Antibody Fv designs against a SpoVT-AbrB domain protein

The binder covers a surface of strands and loops on a SpoVT-AbrB domain-containing protein from Caldibacillus thermoamylovorans, where hydrophobic side chains lie among polar and charged ones. The binder is an antibody Fv of 222 residues. All structures and binding outcomes here come from computation, and none has been measured.

Target sequence: MQLLNKWIKENVEVSLNKNNSIILPKWIRMKNDIIPGQEVIVSTHSGEIYIKRKLNESLENQMIISSRGSLWIPVEIRNRVKVESGTSFEVYTNDKKELKLVPVIKNIEKINN

Starting Fv: VH: QVQLQQSGADLVRPGASVKLSCTASGFTITTYLMHWVKQRPEQGLEWIGRINAQSGSTKYAPKFQDKATLTADTSSNTAYLQLSSLTSEDTAVYYCGRGVILSSWGQGTTLTVSS VL: DIVMTQSQKLMSTSVGDRVSITCKASQIIFEKLAWYQQKPGQSPKPLIYLAADRHTGVPDRFTGSGSGTDFTLTINNVQSDDLADYFCLQFISKIRTFGAGTKLELK

Structure prediction before any mutation:
Amino acid sequence: MQLLNKWIKENVEVSLNKNNSIILPKWIRMKNDIIPGQEVIVSTHSGEIYIKRKLNESLENQMIISSRGSLWIPVEIRNRVKVESGTSFEVYTNDKKELKLVPVIKNIEKINN
Amino acid sequence: QVQLQQSGADLVRPGASVKLSCTASGFTITTYLMHWVKQRPEQGLEWIGRINAQSGSTKYAPKFQDKATLTADTSSNTAYLQLSSLTSEDTAVYYCGRGVILSSWGQGTTLTVSS
Amino acid sequence: DIVMTQSQKLMSTSVGDRVSITCKASQIIFEKLAWYQQKPGQSPKPLIYLAADRHTGVPDRFTGSGSGTDFTLTINNVQSDDLADYFCLQFISKIRTFGAGTKLELK
Repeated sequence: MQLLNKWIKENVEVSLNKNNSIILPKWIRMKNDIIPGQEVIVSTHSGEIYIKRKLNESLENQMIISSRGSLWIPVEIRNRVKVESGTSFEVYTNDKKELKLVPVIKNIEKINN
Repeated sequence: QVQLQQSGADLVRPGASVKLSCTASGFTITTYLMHWVKQRPEQGLEWIGRINAQSGSTKYAPKFQDKATLTADTSSNTAYLQLSSLTSEDTAVYYCGRGVILSSWGQGTTLTVSS
Repeated sequence: DIVMTQSQKLMSTSVGDRVSITCKASQIIFEKLAWYQQKPGQSPKPLIYLAADRHTGVPDRFTGSGSGTDFTLTINNVQSDDLADYFCLQFISKIRTFGAGTKLELK
């Protein structure tokens, strides 16, 4: 029941802007109970970026979401995922109201939809 | 509601140590960074440091590296600031604060170091 | 350490005026700046986070602006209740630093 469908792809892409932030659309924020000023933890695993409210052993990458949905991606995370300004991400969510950003890698492994 | 209740005013002699407390209600201190801030009379705010109560990890401003020790007791939901080798320069109001941007503040504790 | 400079230590104003309080960072901090208000005998009160976002309950006559290194807190239609000290804080670094503060008083 609760173990099988962990991540759902949302019909939206977000991009890392020149200020090294992404902007989460309001409907994504509302769907996942993300409010202005919300503290979130930004982490990475296997080249993907995770955004969670649940605290872990480290709060070093705890960031604030702006009233417009802007979220800064820390330099540590950007270096480990090897992304730069202009990179687009597919957005995934789960039933724990966590987000996952998957880089859209053009010119290499883009599969035809 | 979120509250940070700090210990009462304290009068101490130079050379002593003191431990100030900040007890949280309305949240668990392992879920937010806990900060300490110093304010001397008629002066500005100085950030002392912060603690992650979940891991025990601390960060201090260089000025306070050898003066302050931050600890936390998760069972009592309380953060502590210990100040050592007190001098008149340590006379101040000390605040605790919660979160990345210190969105909630305690009422402050007045410490007087009197020779 | 990132130095936050509030060049205006004391500002005199009148009720109804528009006042601009400045804060300059010694290096780029993007929008990772917060503003606080402190009245005599009280704890600091959060006003603005992320340079321009008002905390809940803060009147809209308080506006924050700027990014990078130069930031401004603007108070429109100053009220007597707005007479206080104002501090900026950078939070891009794990080691936070405050500006020295700007005192707003009546002429």

Numbering is sequential along each chain and follows no antibody scheme. A script makes each design from the baseline, meaning the best design so far, which at first is the starting Fv.

Design 1 changes heavy-chain threonine 30 to tyrosine, threonine 31 to isoleucine, serine 55 to tyrosine and valine 100 to histidine. The set is predicted to be strongly affinity-reducing. In the baseline, heavy-chain Val100 in CDR-H3 rests against target Glu39, Gln62 and Ile64, and its backbone hydrogen-bonds to Glu39. The other replaced residues make little or no contact. The variant cannot be placed reliably, so a poor fit of the larger, more polar histidine is only one possible cause.

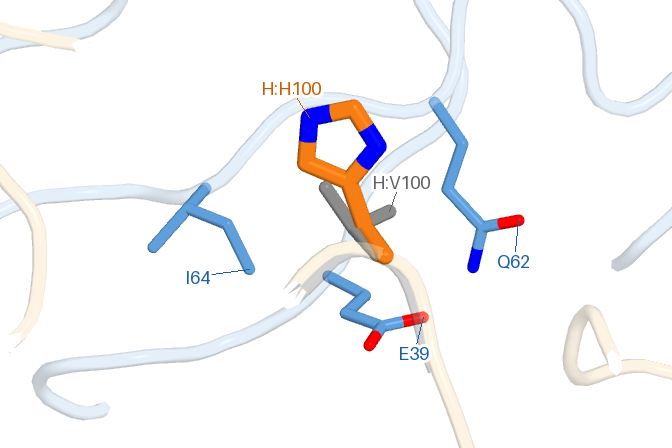
Heavy-chain valine 100 to histidine is overlaid on the baseline pose, with the old side chain gray, the new one orange, and target Glu39, Gln62 and Ile64 blue. Dashes in these pictures mark polar contacts in a single prediction; the text follows the consensus of the predictions, so the two can differ.

Design 2 changes light-chain aspartate 53 to leucine, which makes for a far worse predicted binder. This CDR-L2 aspartate hydrogen-bonds to the backbone and side chain of target Ser67 and forms a salt bridge with target Arg68. A leucine side chain can do neither, which probably explains why no dependable binding pose emerges.

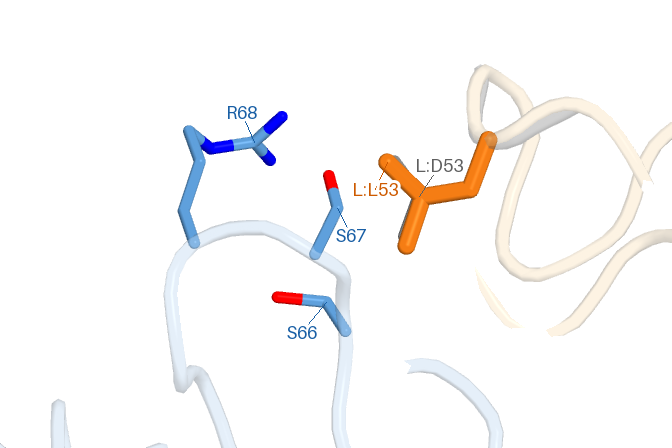
Light-chain aspartate 53 to leucine is overlaid on the baseline pose beside target Ser66, Ser67 and Arg68.

Design 3 combines heavy-chain asparagine 52 to lysine with light-chain leucine 50 to lysine, isoleucine 92 to valine and lysine 94 to leucine. The change badly hurts predicted binding. Heavy-chain Asn52 normally meets target Leu59, and light-chain Leu50 covers target Ile64 and Ser66, while the other two only graze the surface. Charged lysines may be costly beside these hydrophobic residues, but the pose is uncertain and no replacement is isolated.

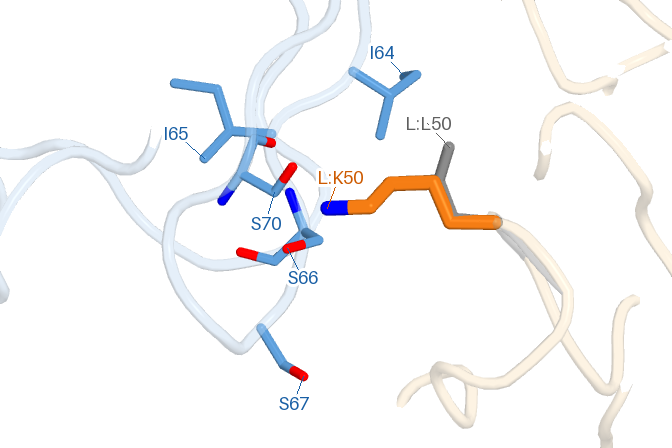
Light-chain leucine 50 to lysine is overlaid on the baseline pose near target Ile64, Ile65 and Ser66.

Design 4 changes heavy-chain glycine 99 to aspartate, valine 100 to alanine and isoleucine 101 to serine, plus light-chain tyrosine 49 to lysine. Introduced together, they are a large setback for modelled binding. The valine, isoleucine and tyrosine all contact target Ile64 in the baseline, so the set may strip away its hydrophobic cover. The new aspartate could also repel target Glu39, though there is no trustworthy pose to confirm either idea.

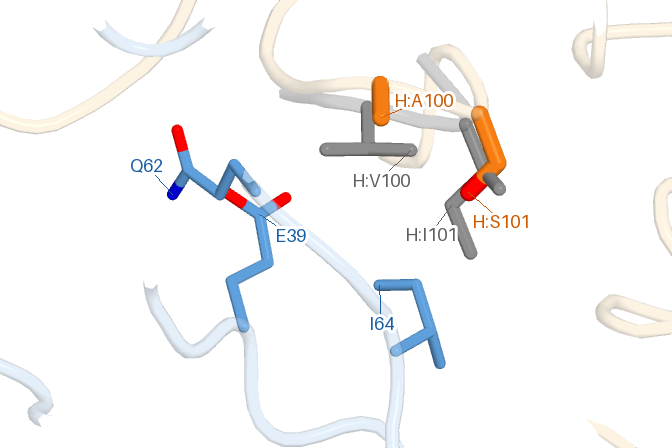
Heavy-chain valine 100 to alanine and isoleucine 101 to serine are overlaid on the baseline pose with target Glu39, Gln62 and Ile64.

Design 5 changes heavy-chain asparagine 52 to valine, a replacement computed to be affinity-enhancing. Both side chains sit in CDR-H2 against target Leu59, and nonpolar valine is plausibly the better partner for a leucine. Nearby, heavy-chain Gln54 gains a hydrogen bond to the backbone of target Asn56. This design becomes the baseline.

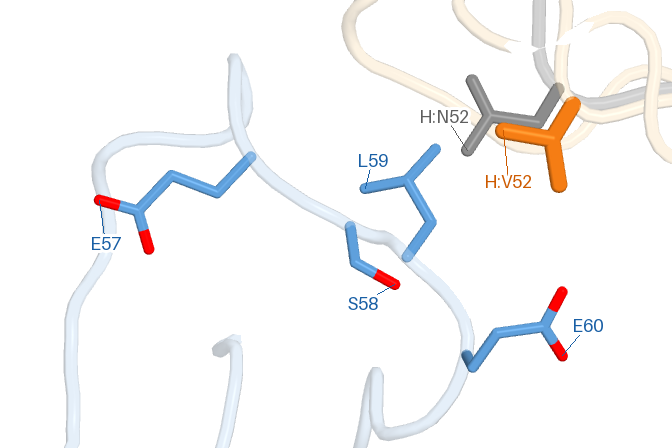
Heavy-chain asparagine 52 to valine is shown with target Glu57, Ser58, Leu59 and Glu60.

Design 6 changes light-chain phenylalanine 30 to aspartate, which is expected to make a worse binder. The CDR-L1 phenylalanine has no lasting contact in this baseline, whereas the aspartate reaches target Asn19. That added contact does not explain the decline, and the replacement is not kept.

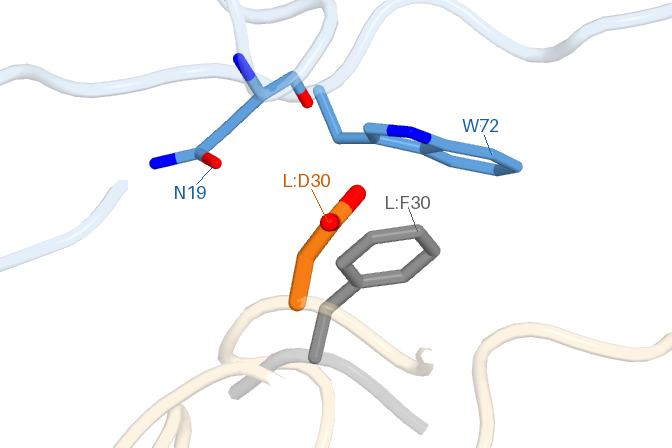
Light-chain phenylalanine 30 to aspartate is shown with target Asn19 and Trp72.

Design 7 changes light-chain lysine 32 to glutamine, and this helps predicted binding. The CDR-L1 lysine lies against target Trp72, which the glutamine only brushes. Light-chain Leu50 gains contact with target Ile65, and heavy-chain Gln54 loses its bond to target Asn56. These shifts offer no clear explanation, although removing a charge from the interface may lower the cost of shedding water. This design becomes the baseline.

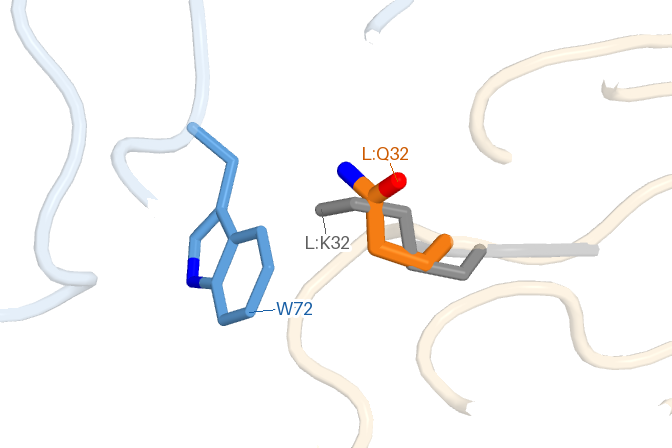
Light-chain lysine 32 to glutamine is shown beside target Trp72.

Design 8 changes heavy-chain leucine 33 to phenylalanine, along with light-chain phenylalanine 30 to leucine, isoleucine 92 to leucine and lysine 94 to tyrosine. The combination is a setback for computed binding. Both new leucines preserve contact with target Trp72, and heavy-chain Phe33 reaches target Glu60 and Gln62. However, light-chain Lys94 in CDR-L3 forms salt bridges with target Glu60 and Glu76 in this baseline, and the tyrosine finds no stable partner. Losing that charge pairing may contribute.

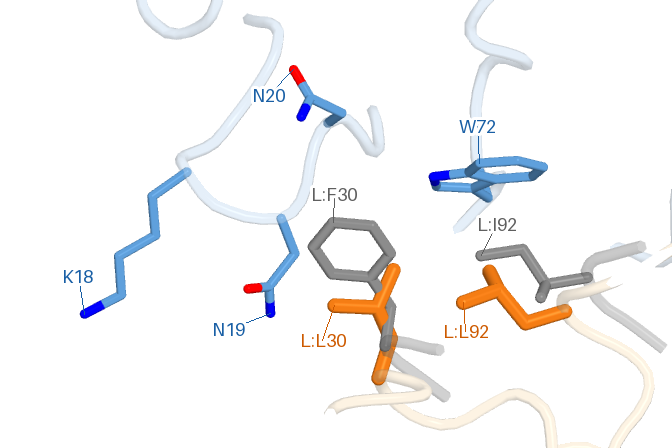
Light-chain phenylalanine 30 to leucine and isoleucine 92 to leucine appear with target Asn19, Asn20 and Trp72.

Design 9 changes light-chain leucine 50 to phenylalanine, which is predicted to reduce affinity sharply. The CDR-L2 ring still meets target Ile64 and Ser66 but trades Ile65 for Ser70. Light-chain Gln32 and Phe91 even gain contact with target Trp72 and Ile64, respectively. The contacts do not account for so large a loss; perhaps a rigid ring fits this strand less well than a branched side chain.

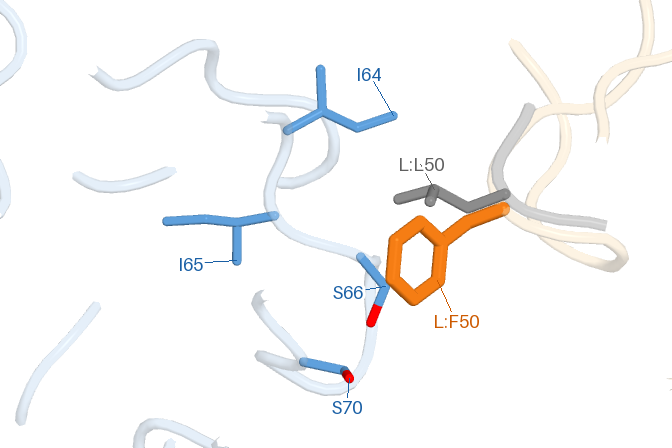
Light-chain leucine 50 to phenylalanine is shown with target Ile64, Ile65, Ser66 and Ser70.

Design 10 changes heavy-chain threonine 30 to serine and isoleucine 101 to phenylalanine, with light-chain phenylalanine 30 to tyrosine and isoleucine 92 to threonine. Together they make for a worse modelled binder. Each position keeps its target neighbours, and light-chain Tyr30 adds a hydrogen bond to target Asn20, so the contacts leave this result unexplained.

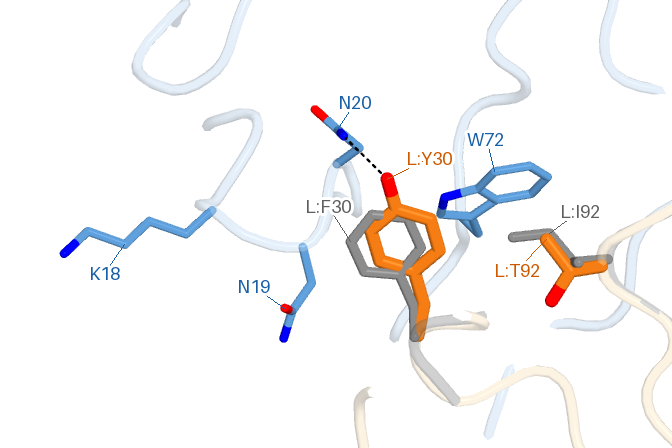
Light-chain phenylalanine 30 to tyrosine and isoleucine 92 to threonine appear with target Asn19, Asn20 and Trp72.

Design 11 changes heavy-chain threonine 31 to aspartate and isoleucine 101 to serine, with light-chain phenylalanine 30 to aspartate and isoleucine 92 to alanine. The change helps computed binding, and all four replacements enter the baseline. Heavy-chain Asp31 in CDR-H1 bonds through its backbone to target Lys54. Light-chain Asp30 hydrogen-bonds to target Asn20 and Trp72, and light-chain Ala92 stays against that tryptophan. Heavy-chain Ser101 largely withdraws from target Ile64 as light-chain Phe91 gains contact there, while light-chain Tyr49 loses its bond to the backbone of target Gly37.

Light-chain Asp30 alone lowers predicted binding in design 6. Its new neighbours may let it form better hydrogen bonds here, or the other replacements may outweigh its cost.

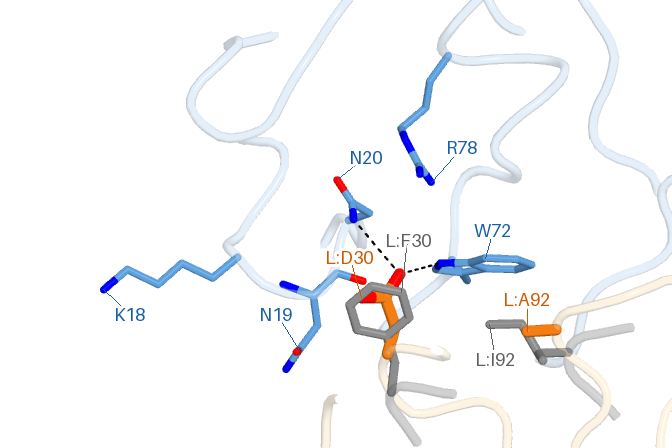
Light-chain phenylalanine 30 to aspartate and isoleucine 92 to alanine appear with target Asn19, Asn20, Trp72 and Arg78.

Design 12 changes heavy-chain leucine 33 to methionine and serine 57 to aspartate, with light-chain tyrosine 49 to alanine and alanine 92 to glycine. In this binder they are a severe setback for predicted binding, and the complex has no reliable arrangement. The light-chain replacements remove a framework ring that covers target Gly37 and Ile64, and a methyl group beside target Trp72. Heavy-chain Asp57 puts a negative charge where serine bonds to target Glu60. Any of these could contribute.

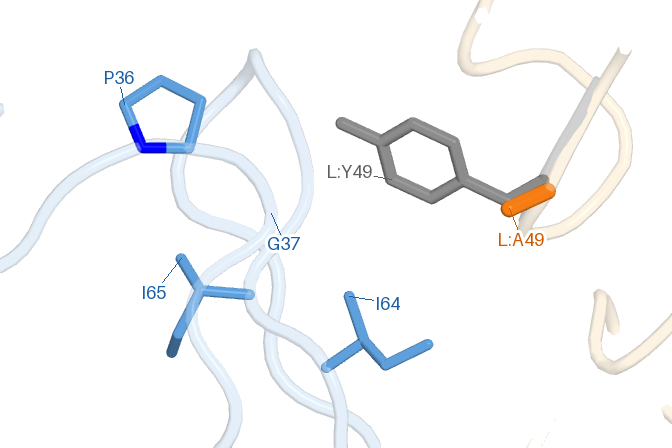
Light-chain tyrosine 49 to alanine is overlaid on the baseline pose near target Pro36, Gly37, Ile64 and Ile65.

Design 13 changes heavy-chain valine 100 to asparagine, which is modelled as affinity-reducing. The backbone bond to target Glu39 and the contact with target Ile64 survive, and asparagine adds a hydrogen bond to the backbone of target Gln62. It gives up valine's close fit against Glu39 and Gln62, suggesting that nonpolar packing is worth more here than the added bond.

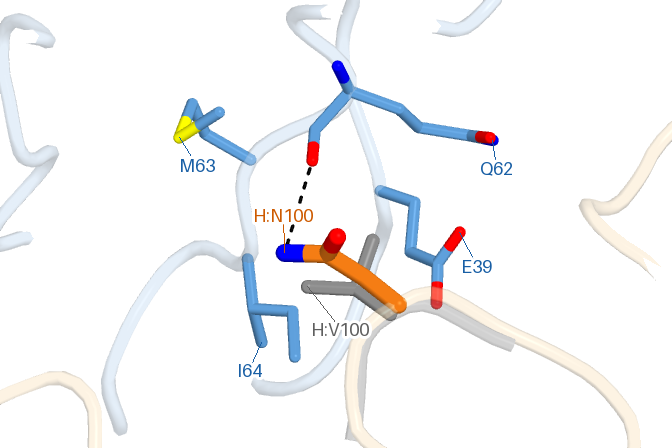
Heavy-chain valine 100 to asparagine is shown with target Glu39, Gln62, Met63 and Ile64.

Design 14 changes heavy-chain isoleucine 29 to leucine, leaving predicted binding about unchanged. Neither CDR-H1 side chain holds a contact with the target. Heavy-chain Leu33 gains contact with target Gln62, while heavy-chain Asp31 and Ser57 lose their bonds to target Lys54 and Glu60, apparently with little net effect. The baseline stays as it is.

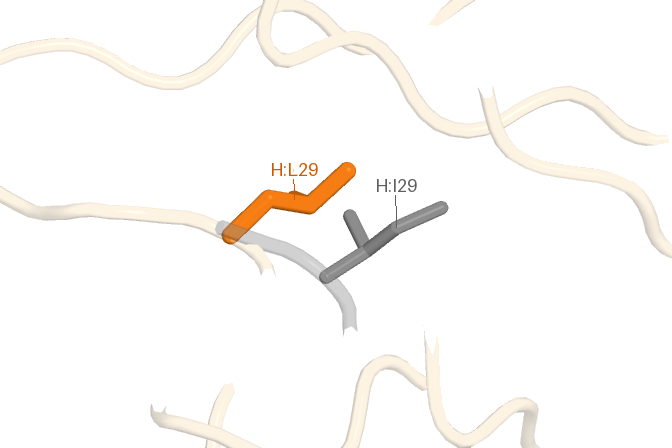
Heavy-chain isoleucine 29 to leucine is shown with no target residue near enough to draw.

Design 15 changes heavy-chain glycine 99 to lysine, which is expected to help binding. The CDR-H3 glycine hardly reaches target Glu39, whereas lysine lies against it as heavy-chain Tyr32 loses close contact there. Opposite charges may favor the pairing, although no salt bridge is modelled. Heavy-chain Gln54 also gains a bond to the backbone of target Glu57. This design becomes the baseline.

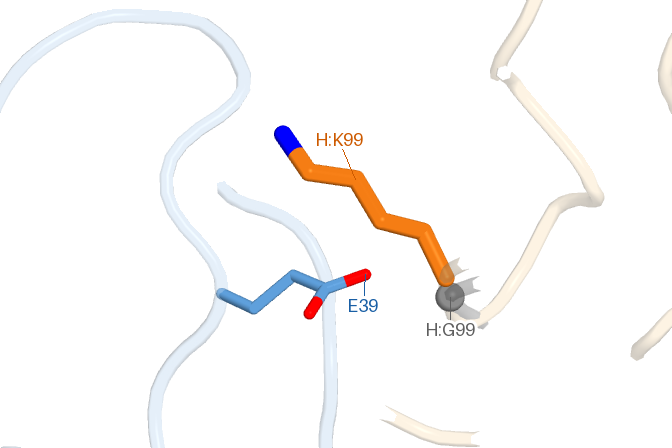
Heavy-chain glycine 99 to lysine is shown beside target Glu39.

Design 16 changes heavy-chain tyrosine 32 to valine, with light-chain aspartate 30 to glutamine, glutamine 32 to leucine and alanine 92 to methionine. The set is a setback for predicted binding. Light-chain Leu32 and Met92 still meet target Trp72, but light-chain Gln30 exchanges the aspartate's bonds to target Asn20 and Trp72 for bonding to the backbone of target Asn19. Heavy-chain bonds to target Lys54 and Glu57 also disappear. These polar losses may matter, though no single replacement can be blamed.

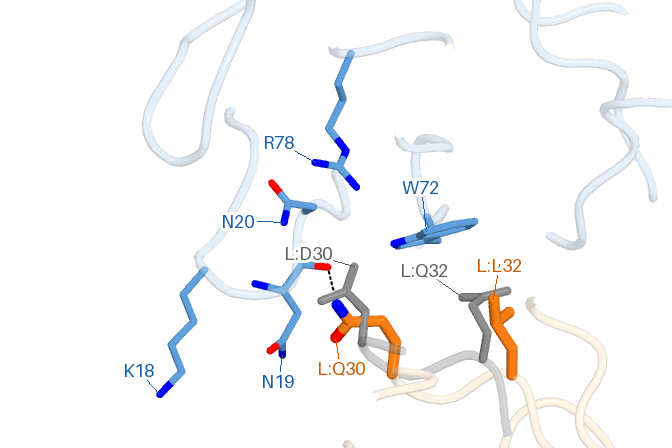
Light-chain aspartate 30 to glutamine and glutamine 32 to leucine appear with target Asn19, Asn20 and Trp72.

Design 17 changes heavy-chain leucine 33 to arginine, computed to be a strongly affinity-reducing replacement. The CDR-H1 leucine only skims target Leu59 and Gln62. Arginine hydrogen-bonds to Gln62 and to the target backbone at Leu59 and Glu60, and light-chain Lys94 gains salt bridges with target Glu60 and Glu76. Meanwhile, heavy-chain Ser57 loses its bond to target Glu60, and light-chain Asp30 fits less closely against target Asn20. The contacts alone do not explain the drop; burying a long, charged side chain may cost more than its bonds return.

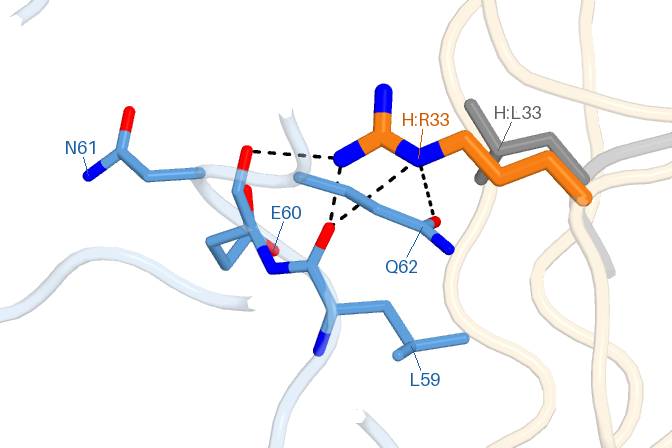
Heavy-chain leucine 33 to arginine is shown with target Leu59, Glu60, Asn61 and Gln62.

The best design overall is design 15, which has a confidently modelled interface and is predicted to bind far better than the start. It carries heavy-chain Asp31, Val52, Lys99 and Ser101, and light-chain Asp30, Gln32 and Ala92.

Final Fv: VH: QVQLQQSGADLVRPGASVKLSCTASGFTITDYLMHWVKQRPEQGLEWIGRIVAQSGSTKYAPKFQDKATLTADTSSNTAYLQLSSLTSEDTAVYYCGRKVSLSSWGQGTTLTVSS VL: DIVMTQSQKLMSTSVGDRVSITCKASQIIDEQLAWYQQKPGQSPKPLIYLAADRHTGVPDRFTGSGSGTDFTLTINNVQSDDLADYFCLQFASKIRTFGAGTKLELK

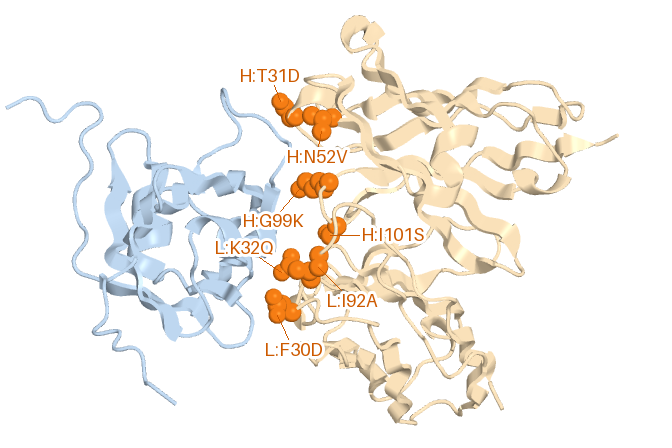
The whole final complex shows the target in pale blue and the binder in pale orange, with side chains that differ from the start as orange spheres.

The predictions favor a closely fitted hydrophobic cover for target Ile64, built from heavy-chain Val100 and light-chain Tyr49, Leu50 and Phe91. Around it, single replacements support a small nonpolar side chain at heavy-chain 52 against target Leu59, lysine at heavy-chain 99 beside target Glu39, and aspartate at light-chain 53 for bonding to target Ser67. Heavy-chain Arg50 and Ser57 supply charged and polar partners for target Glu60. Near target Trp72, the predictions prefer glutamine to lysine at light-chain 32. Light-chain Asp30 and Ala92 are favored there only as part of a group with heavy-chain Asp31 and Ser101.

The predictions disfavor phenylalanine at light-chain 50, leucine at light-chain 53, asparagine at heavy-chain 100 and arginine at heavy-chain 33. On this surface they favor matching each side chain's size and polarity to its site over simply adding hydrogen bonds or contacts.